A methionine, surrounded by threonines and a serine, offered a greasy foothold on the helical surface of the target, the bacterial flagellar protein FlaF. The binder was an 80-residue miniprotein with three helices. Every structure and binding effect described here was computed, and none was measured.

FlaF sequence: MQEATDAYTKVGKITRTPRDLEASLLLKAASQLQSIKDNWGSESEKLEEALLYNRKLWTIFMSTITQADNPMPIDVKNNIASLGAFVLHQTLVVQNGPGTSDMLTSLISINRELAAGLHASAA

Starting binder: SAREVLREVVALVAQYFERRSGDPEEALEELLEFAEEVAELHVEIYAPDEDEDDREDVRLQVAAILEELAREYEEEVRAQ

Co-folded model of the target and the binder:
Amino acid sequence: MQEATDAYTKVGKITRTPRDLEASLLLKAASQLQSIKDNWGSESEKLEEALLYNRKLWTIFMSTITQADNPMPIDVKNNIASLGAFVLHQTLVVQNGPGTSDMLTSLISINRELAAGLHASAA
Amino acid sequence: SAREVLREVVALVAQYFERRSGDPEEALEELLEFAEEVAELHVEIYAPDEDEDDREDVRLQVAAILEELAREYEEEVRAQ
């Protein structure tokens, strides 16, 4: 049942707009980080994977705004660039030293705020 | 500029792999693998309806941009 459902879900994603999919991926990354924040210390092995996933997402967003044919409004591109630079730097800081759960809060908030903005643009 | 921001992105990711690995050759391999993984995810987000050949073309374009920036970063670090 799960395998058939997973296959059907992948086909269904073909019809979604990029804004909705982008938002859901940002929320997934935020959810992973939130779980680690809530279980700080016991889920440390998951932190590296969650940060890597968020890093991939933000690299993608930064890459898309550099393409000449990207139709996003300039204000959105500027916001993504500013937020992305911070996210990627903060992710490196968290990985490189002992941190507190508070260091994850900004990453979680930024992902949720961008996701909300993307949902509003999709409407 | 948008290209300069993306250069900063690649530099930050490169620094992560350099610190994790401690071996420059392994760090470069991981950075290139990361670029390929990003390109694959990009295609799933932005080209889900395209056929396999068109998806591959998009994937190669994205990977090439990131790999070009990775090579620029490597040259810059070597010059130091």

The binder's first helix ran from that methionine, FlaF M62, past FlaF L88 and L92 to FlaF E48. Its second helix covered FlaF K56 and I60 and reached FlaF E22. Below, residues belong to the binder unless marked as FlaF's, and each mutant is compared with the baseline, the best design up to that point.

A2G+L41M yielded a binder predicted to grip FlaF more firmly than the starting design, and it became the baseline. L41 had touched only FlaF I60, whereas the longer, more flexible methionine also reached FlaF Y53 and L57. G2 all but gave up alanine's contact with FlaF T66, and Y46 slipped off FlaF P18. The wider hydrophobic contact at 41 was the likelier benefit, though the swaps were not separated.

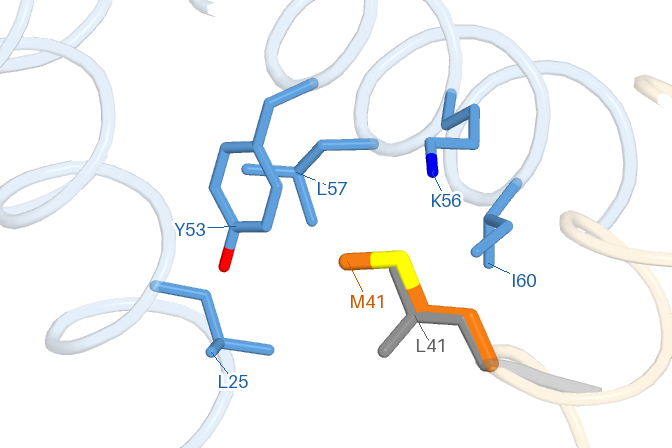
L41M beside FlaF Y53, L57 and I60, with the old side chain gray, the new one orange and target residues blue. In every panel, a dashed line is a polar contact in that particular model; a bond that most other predictions lack is treated as absent in the text.

As a result of V9A+E44V, predicted affinity rose, and both swaps were kept. Alanine at 9 held on to FlaF M62 but gave up FlaF T59 and L88, while position 44 still only grazed FlaF L21. Elsewhere, Y46 regained FlaF P18, M41 traded FlaF L57 for K56, and V5 lost FlaF T66. A smaller residue at 9 may have let the helices settle differently.

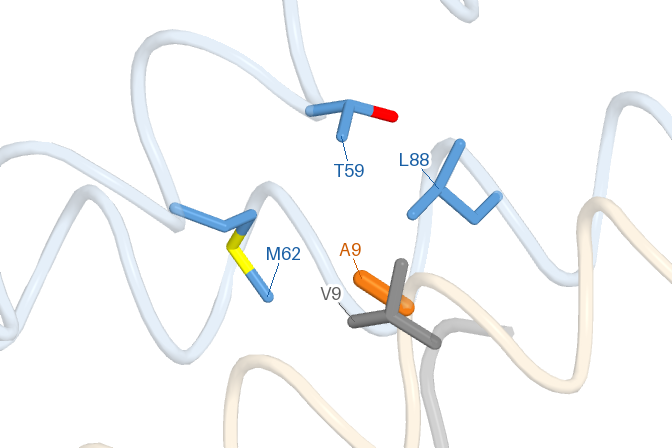
V9A with FlaF T59, M62 and L88.

With Y16T+F34H, the modelled complex formed far less readily, and no reliable arrangement emerged. Y16 had hydrogen-bonded to FlaF E48 and Q95 and leaned on FlaF R55, while F34 had lain against FlaF L52, R55, K56 and T59. Aromatic rings pack well on the carbon stems of arginine and lysine, and both replacements were smaller and more polar.

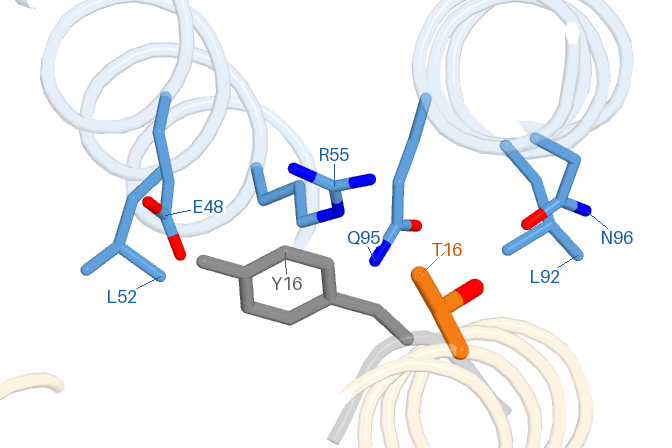
Y16T overlaid on the baseline pose, near FlaF E48, R55 and Q95.

For L6I+L66M, the predicted binding outlook was strongly negative, with no dependable placement on FlaF. L6 had rested on FlaF M62 and S63, and L66 had brushed FlaF T59. Both swaps preserved hydrophobicity, so shape may have mattered: isoleucine branches closer to the backbone than leucine.

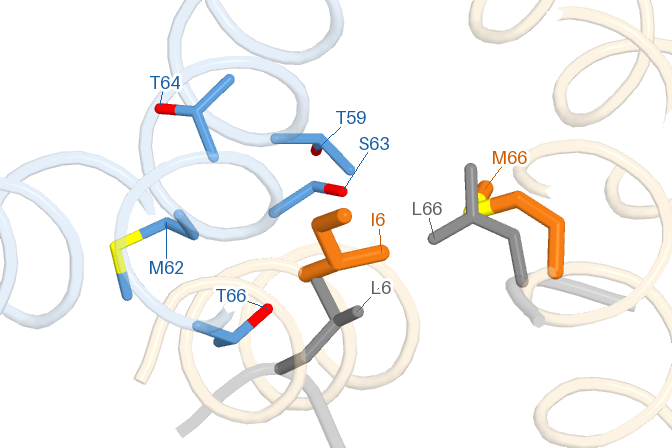
L6I+L66M overlaid on the baseline pose, near FlaF T59, M62 and S63.

R3K+F34Y+Y46H gave a binder expected to hold FlaF far less firmly, and its position was uncertain. R3 had hardly met FlaF T66, but Y46 had packed against FlaF P18, I60 and T64 and hydrogen-bonded to FlaF E22. Histidine was probably too short to do both jobs, and tyrosine at 34 added a hydroxyl that may have lacked room.

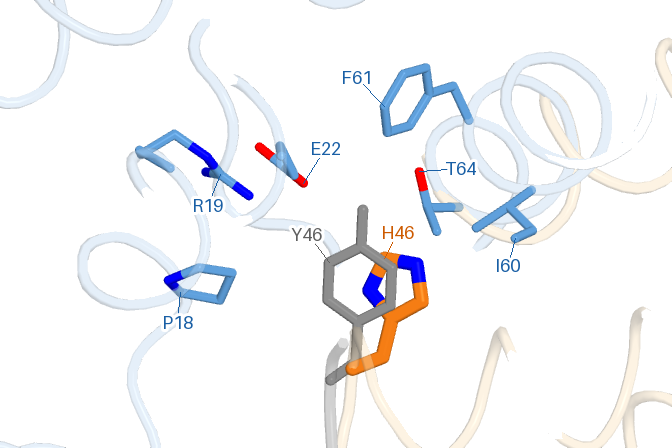
Y46H overlaid on the baseline pose, near FlaF P18, E22 and T64.

Computed affinity fell sharply with H42Q+V44F. Q42 settled against FlaF I60 and F44 against FlaF L21, where their predecessors had made only glancing contact. However, R19 lost its hydrogen bond to FlaF N96, and M41 left FlaF K56. Extra bulk at one end may have shifted the whole binder.

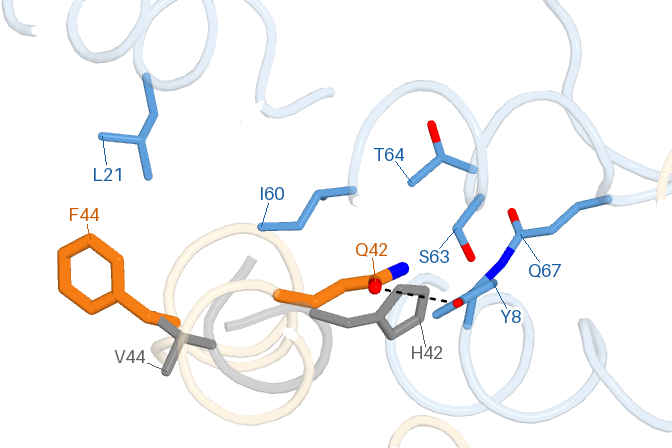
H42Q+V44F with FlaF L21, I60, T64 and Q67.

Upon F17Y+D51S, the complex was predicted to form about as readily, and the baseline stayed. Y17 skimmed FlaF L52, as phenylalanine had, and now FlaF R55 too, while M41 regained FlaF L57. Loop position 51 had no lasting target contact either way. Such peripheral positions apparently had some freedom.

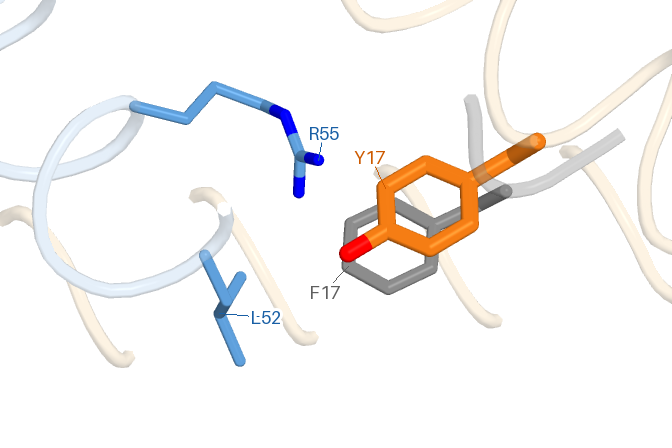
F17Y beside FlaF L52 and R55.

The computed outlook for A9T+D49G was much poorer. Threonine touched FlaF T59 and L88 but lost alanine's contact with FlaF M62. Similarly sized valine had been tolerated here, so a buried hydroxyl was a better suspect than bulk alone. G49 stayed clear of FlaF, as aspartate had, but could have loosened its loop.

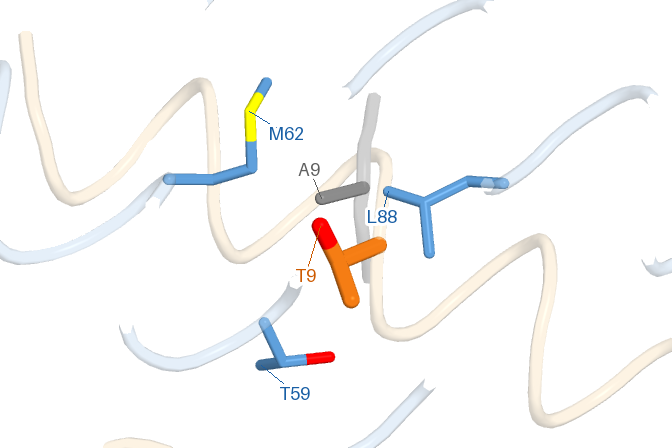
A9T among FlaF T59, M62 and L88.

E8Q+F34L produced a binder with a far weaker predicted grip and no trustworthy docking. E8 had been only marginally in contact with FlaF A85, so suspicion fell on 34. Leucine was still greasy but lacked the flat face that had spanned FlaF L52, R55, K56 and T59.

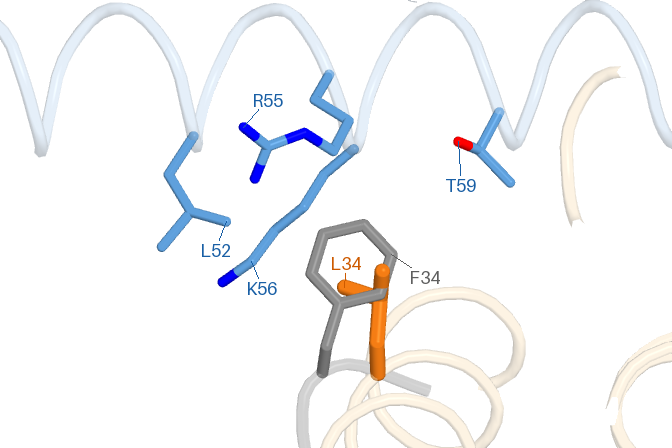
F34L with FlaF L52, R55, K56 and T59.

Through Y16A+E37Y+Y46H, much of the predicted affinity was lost, along with any well-defined pose. The swaps removed the tyrosines that hydrogen-bonded to FlaF E48 and E22, plus the salt bridge from E37 to FlaF K56. With polar anchors gone from both ends and the middle, no single swap could be blamed.

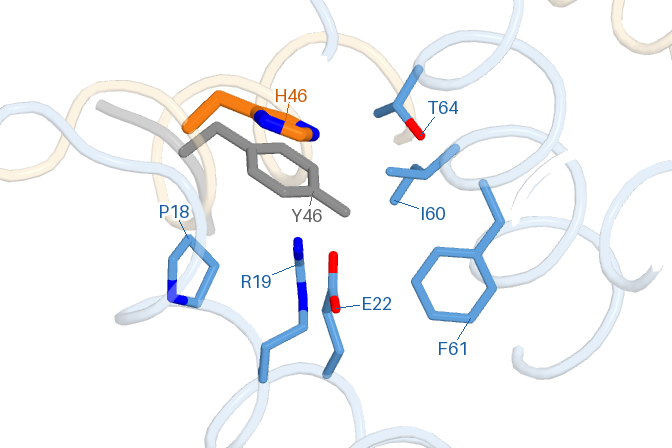
Y46H overlaid on the baseline pose, near FlaF P18, E22 and I60.

With F34M+E37Q, the complex was expected to form far less readily, and its geometry was unresolved. Both original residues had packed on FlaF K56. Methionine offered no ring for the lysine's stem, and glutamine no negative charge for its tip, plausibly undermining the same hold twice.

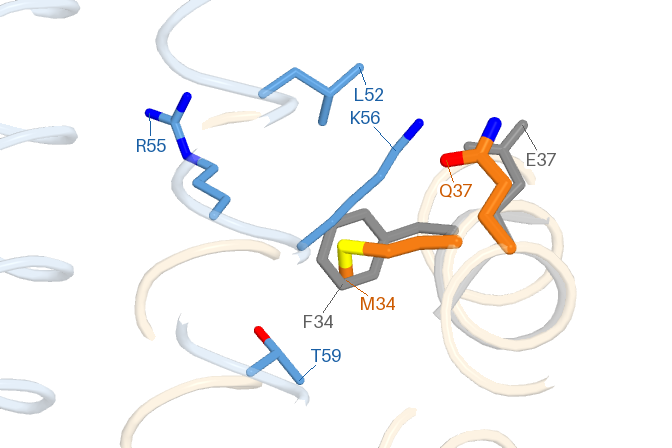
F34M+E37Q overlaid on the baseline pose, near FlaF R55, K56 and T59.

For V5I+D23S+V44E, the predicted outlook was positive, and this mutant became the baseline. Isoleucine kept valine's contact with FlaF M62 and extended to FlaF A81, a small hydrophobic neighbor. Loop position 23 remained away from the target, the restored E44 just grazed FlaF L21, and M41 lost FlaF K56. The contacts pointed to I5, without isolating it.

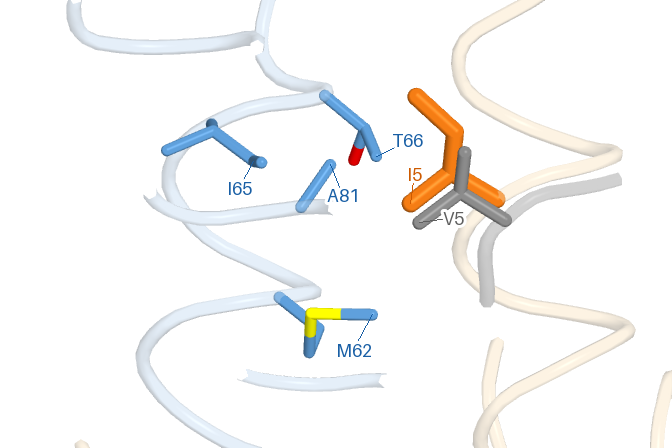
V5I with FlaF M62, I65, T66 and A81.

L6Q+Y16K+R20D yielded a binder predicted to grip far more weakly, with no convincing fit. A polar group replaced the leucine on FlaF M62, and a positive charge replaced the ring beside FlaF R55. R20's salt bridge partner, FlaF E48, was offered another acid. Any of these mismatches could have hurt.

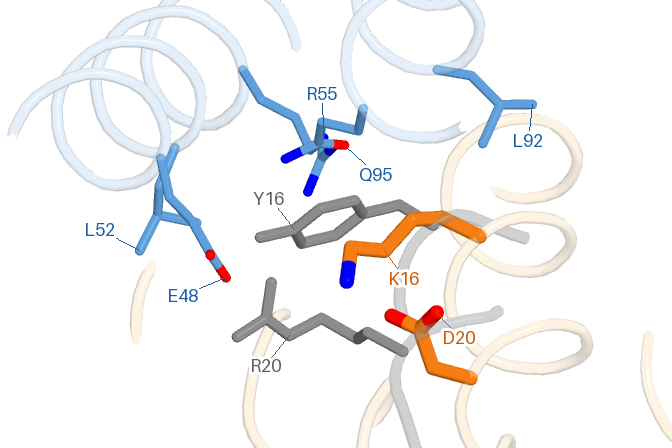
Y16K+R20D near FlaF E48, R55 and Q95.

As a result of L12F+R20I+E37L, modelled affinity dropped steeply, and the binder could not be placed reliably. Hydrophobic side chains could not sustain the salt bridges to FlaF E48 and K56. Phenylalanine may also have crowded FlaF L88 and H89, where L12 had nestled.

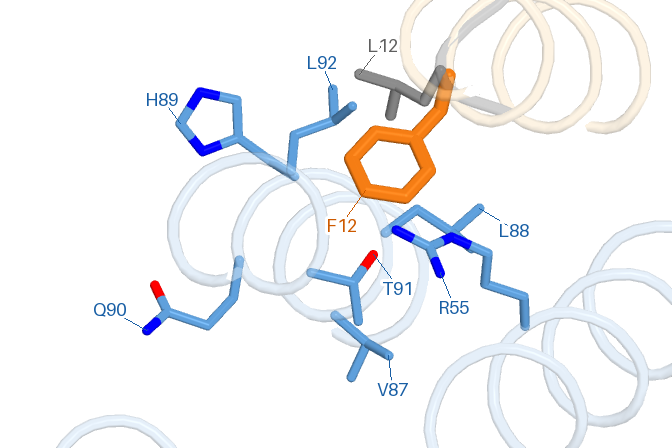
L12F overlaid on the baseline pose, near FlaF L88, H89 and L92.

Upon E8Q+F34L, now applied to the newer baseline, the predicted complex again formed far less readily and had no settled arrangement. The intervening swaps evidently did not offset losing the ring against FlaF R55 and K56, or the charge near FlaF A85.

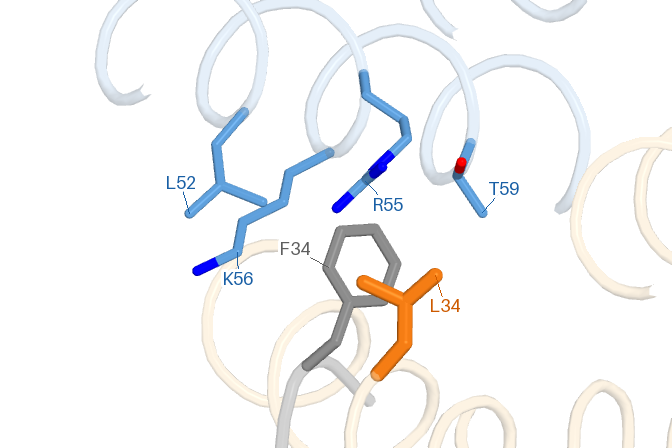
F34L against FlaF L52, R55, K56 and T59.

The modelled outlook for R20E+F34Q was decidedly negative. E20 lost the salt bridge to FlaF E48, and Q34 exchanged phenylalanine's broad packing for a hydrogen bond to FlaF R55. Y16 picked up FlaF L92 and H42 met FlaF I60, but L12 left FlaF L88 and H89, and Q15 left FlaF L92. The new bond was apparently poor compensation.

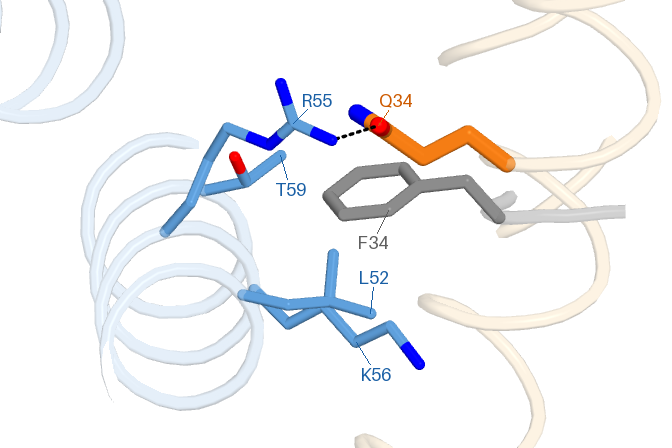
F34Q with FlaF L52, R55, K56 and T59.

I5V+M41L gave a binder expected to grip less firmly, so the baseline held. V5 touched FlaF A81 but not M62, and L41 kept FlaF I60 while losing Y53 and L57. New contacts from L6 to FlaF T66 and from H42 to FlaF I60 did not make up the difference. This double reversion supported the longer side chains as a pair.

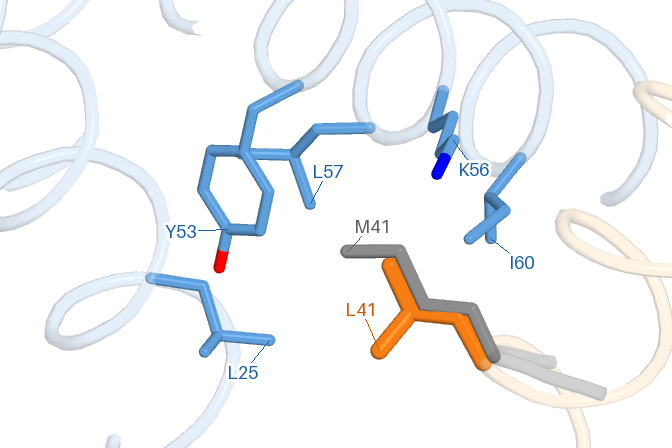
M41L beside FlaF Y53, L57 and I60.

With L12N+E37L+M41I, predicted affinity fell a long way, and no credible pose remained. Asparagine brought polarity to FlaF L88, leucine removed the charge paired with FlaF K56, and isoleucine probably lacked methionine's reach toward FlaF Y53 and L57.

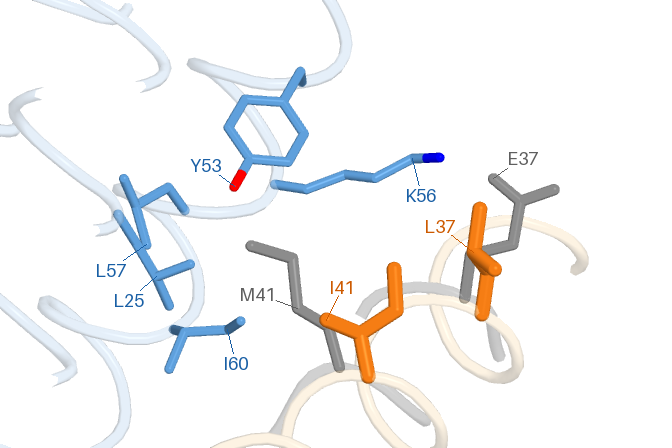
M41I+E37L overlaid on the baseline pose, near FlaF Y53, K56, L57 and I60.

The best design overall was the baseline set by V5I+D23S+V44E, which differed from the start by A2G+V5I+V9A+D23S+L41M. It was predicted to bind far better than the starting design, through a confidently modelled interface.

Final binder: SGREILREAVALVAQYFERRSGSPEEALEELLEFAEEVAEMHVEIYAPDEDEDDREDVRLQVAAILEELAREYEEEVRAQ

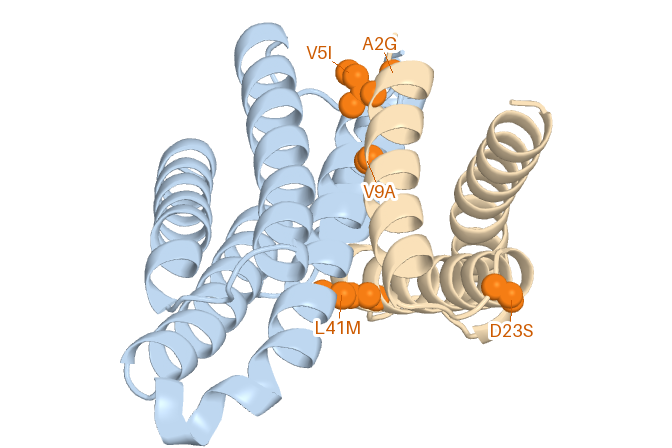
The final complex, with FlaF pale blue, the binder pale orange and side chains that differ from the start as orange spheres.

Since swaps always came in groups, preferences at single positions remained inferences. The predictions favored phenylalanine at 34 across FlaF L52, R55, K56 and T59, and tyrosines at 16 and 46 that combined packing with hydrogen bonds to FlaF E48 and E22. They favored complementary charges, with R20 facing FlaF E48 and E37 facing FlaF K56. They also favored well-fitted hydrophobic side chains: I5, L6 and a small A9 around FlaF M62, L12 on FlaF L88, and a long M41 reaching FlaF Y53, L57 and I60. V38 and I45, never varied, completed the cover over FlaF I60. The predictions weighed against replacing those aromatic residues, neutralizing or reversing the paired charges, putting polar groups at 6, 9 or 12, and adding bulk at 12 or 44.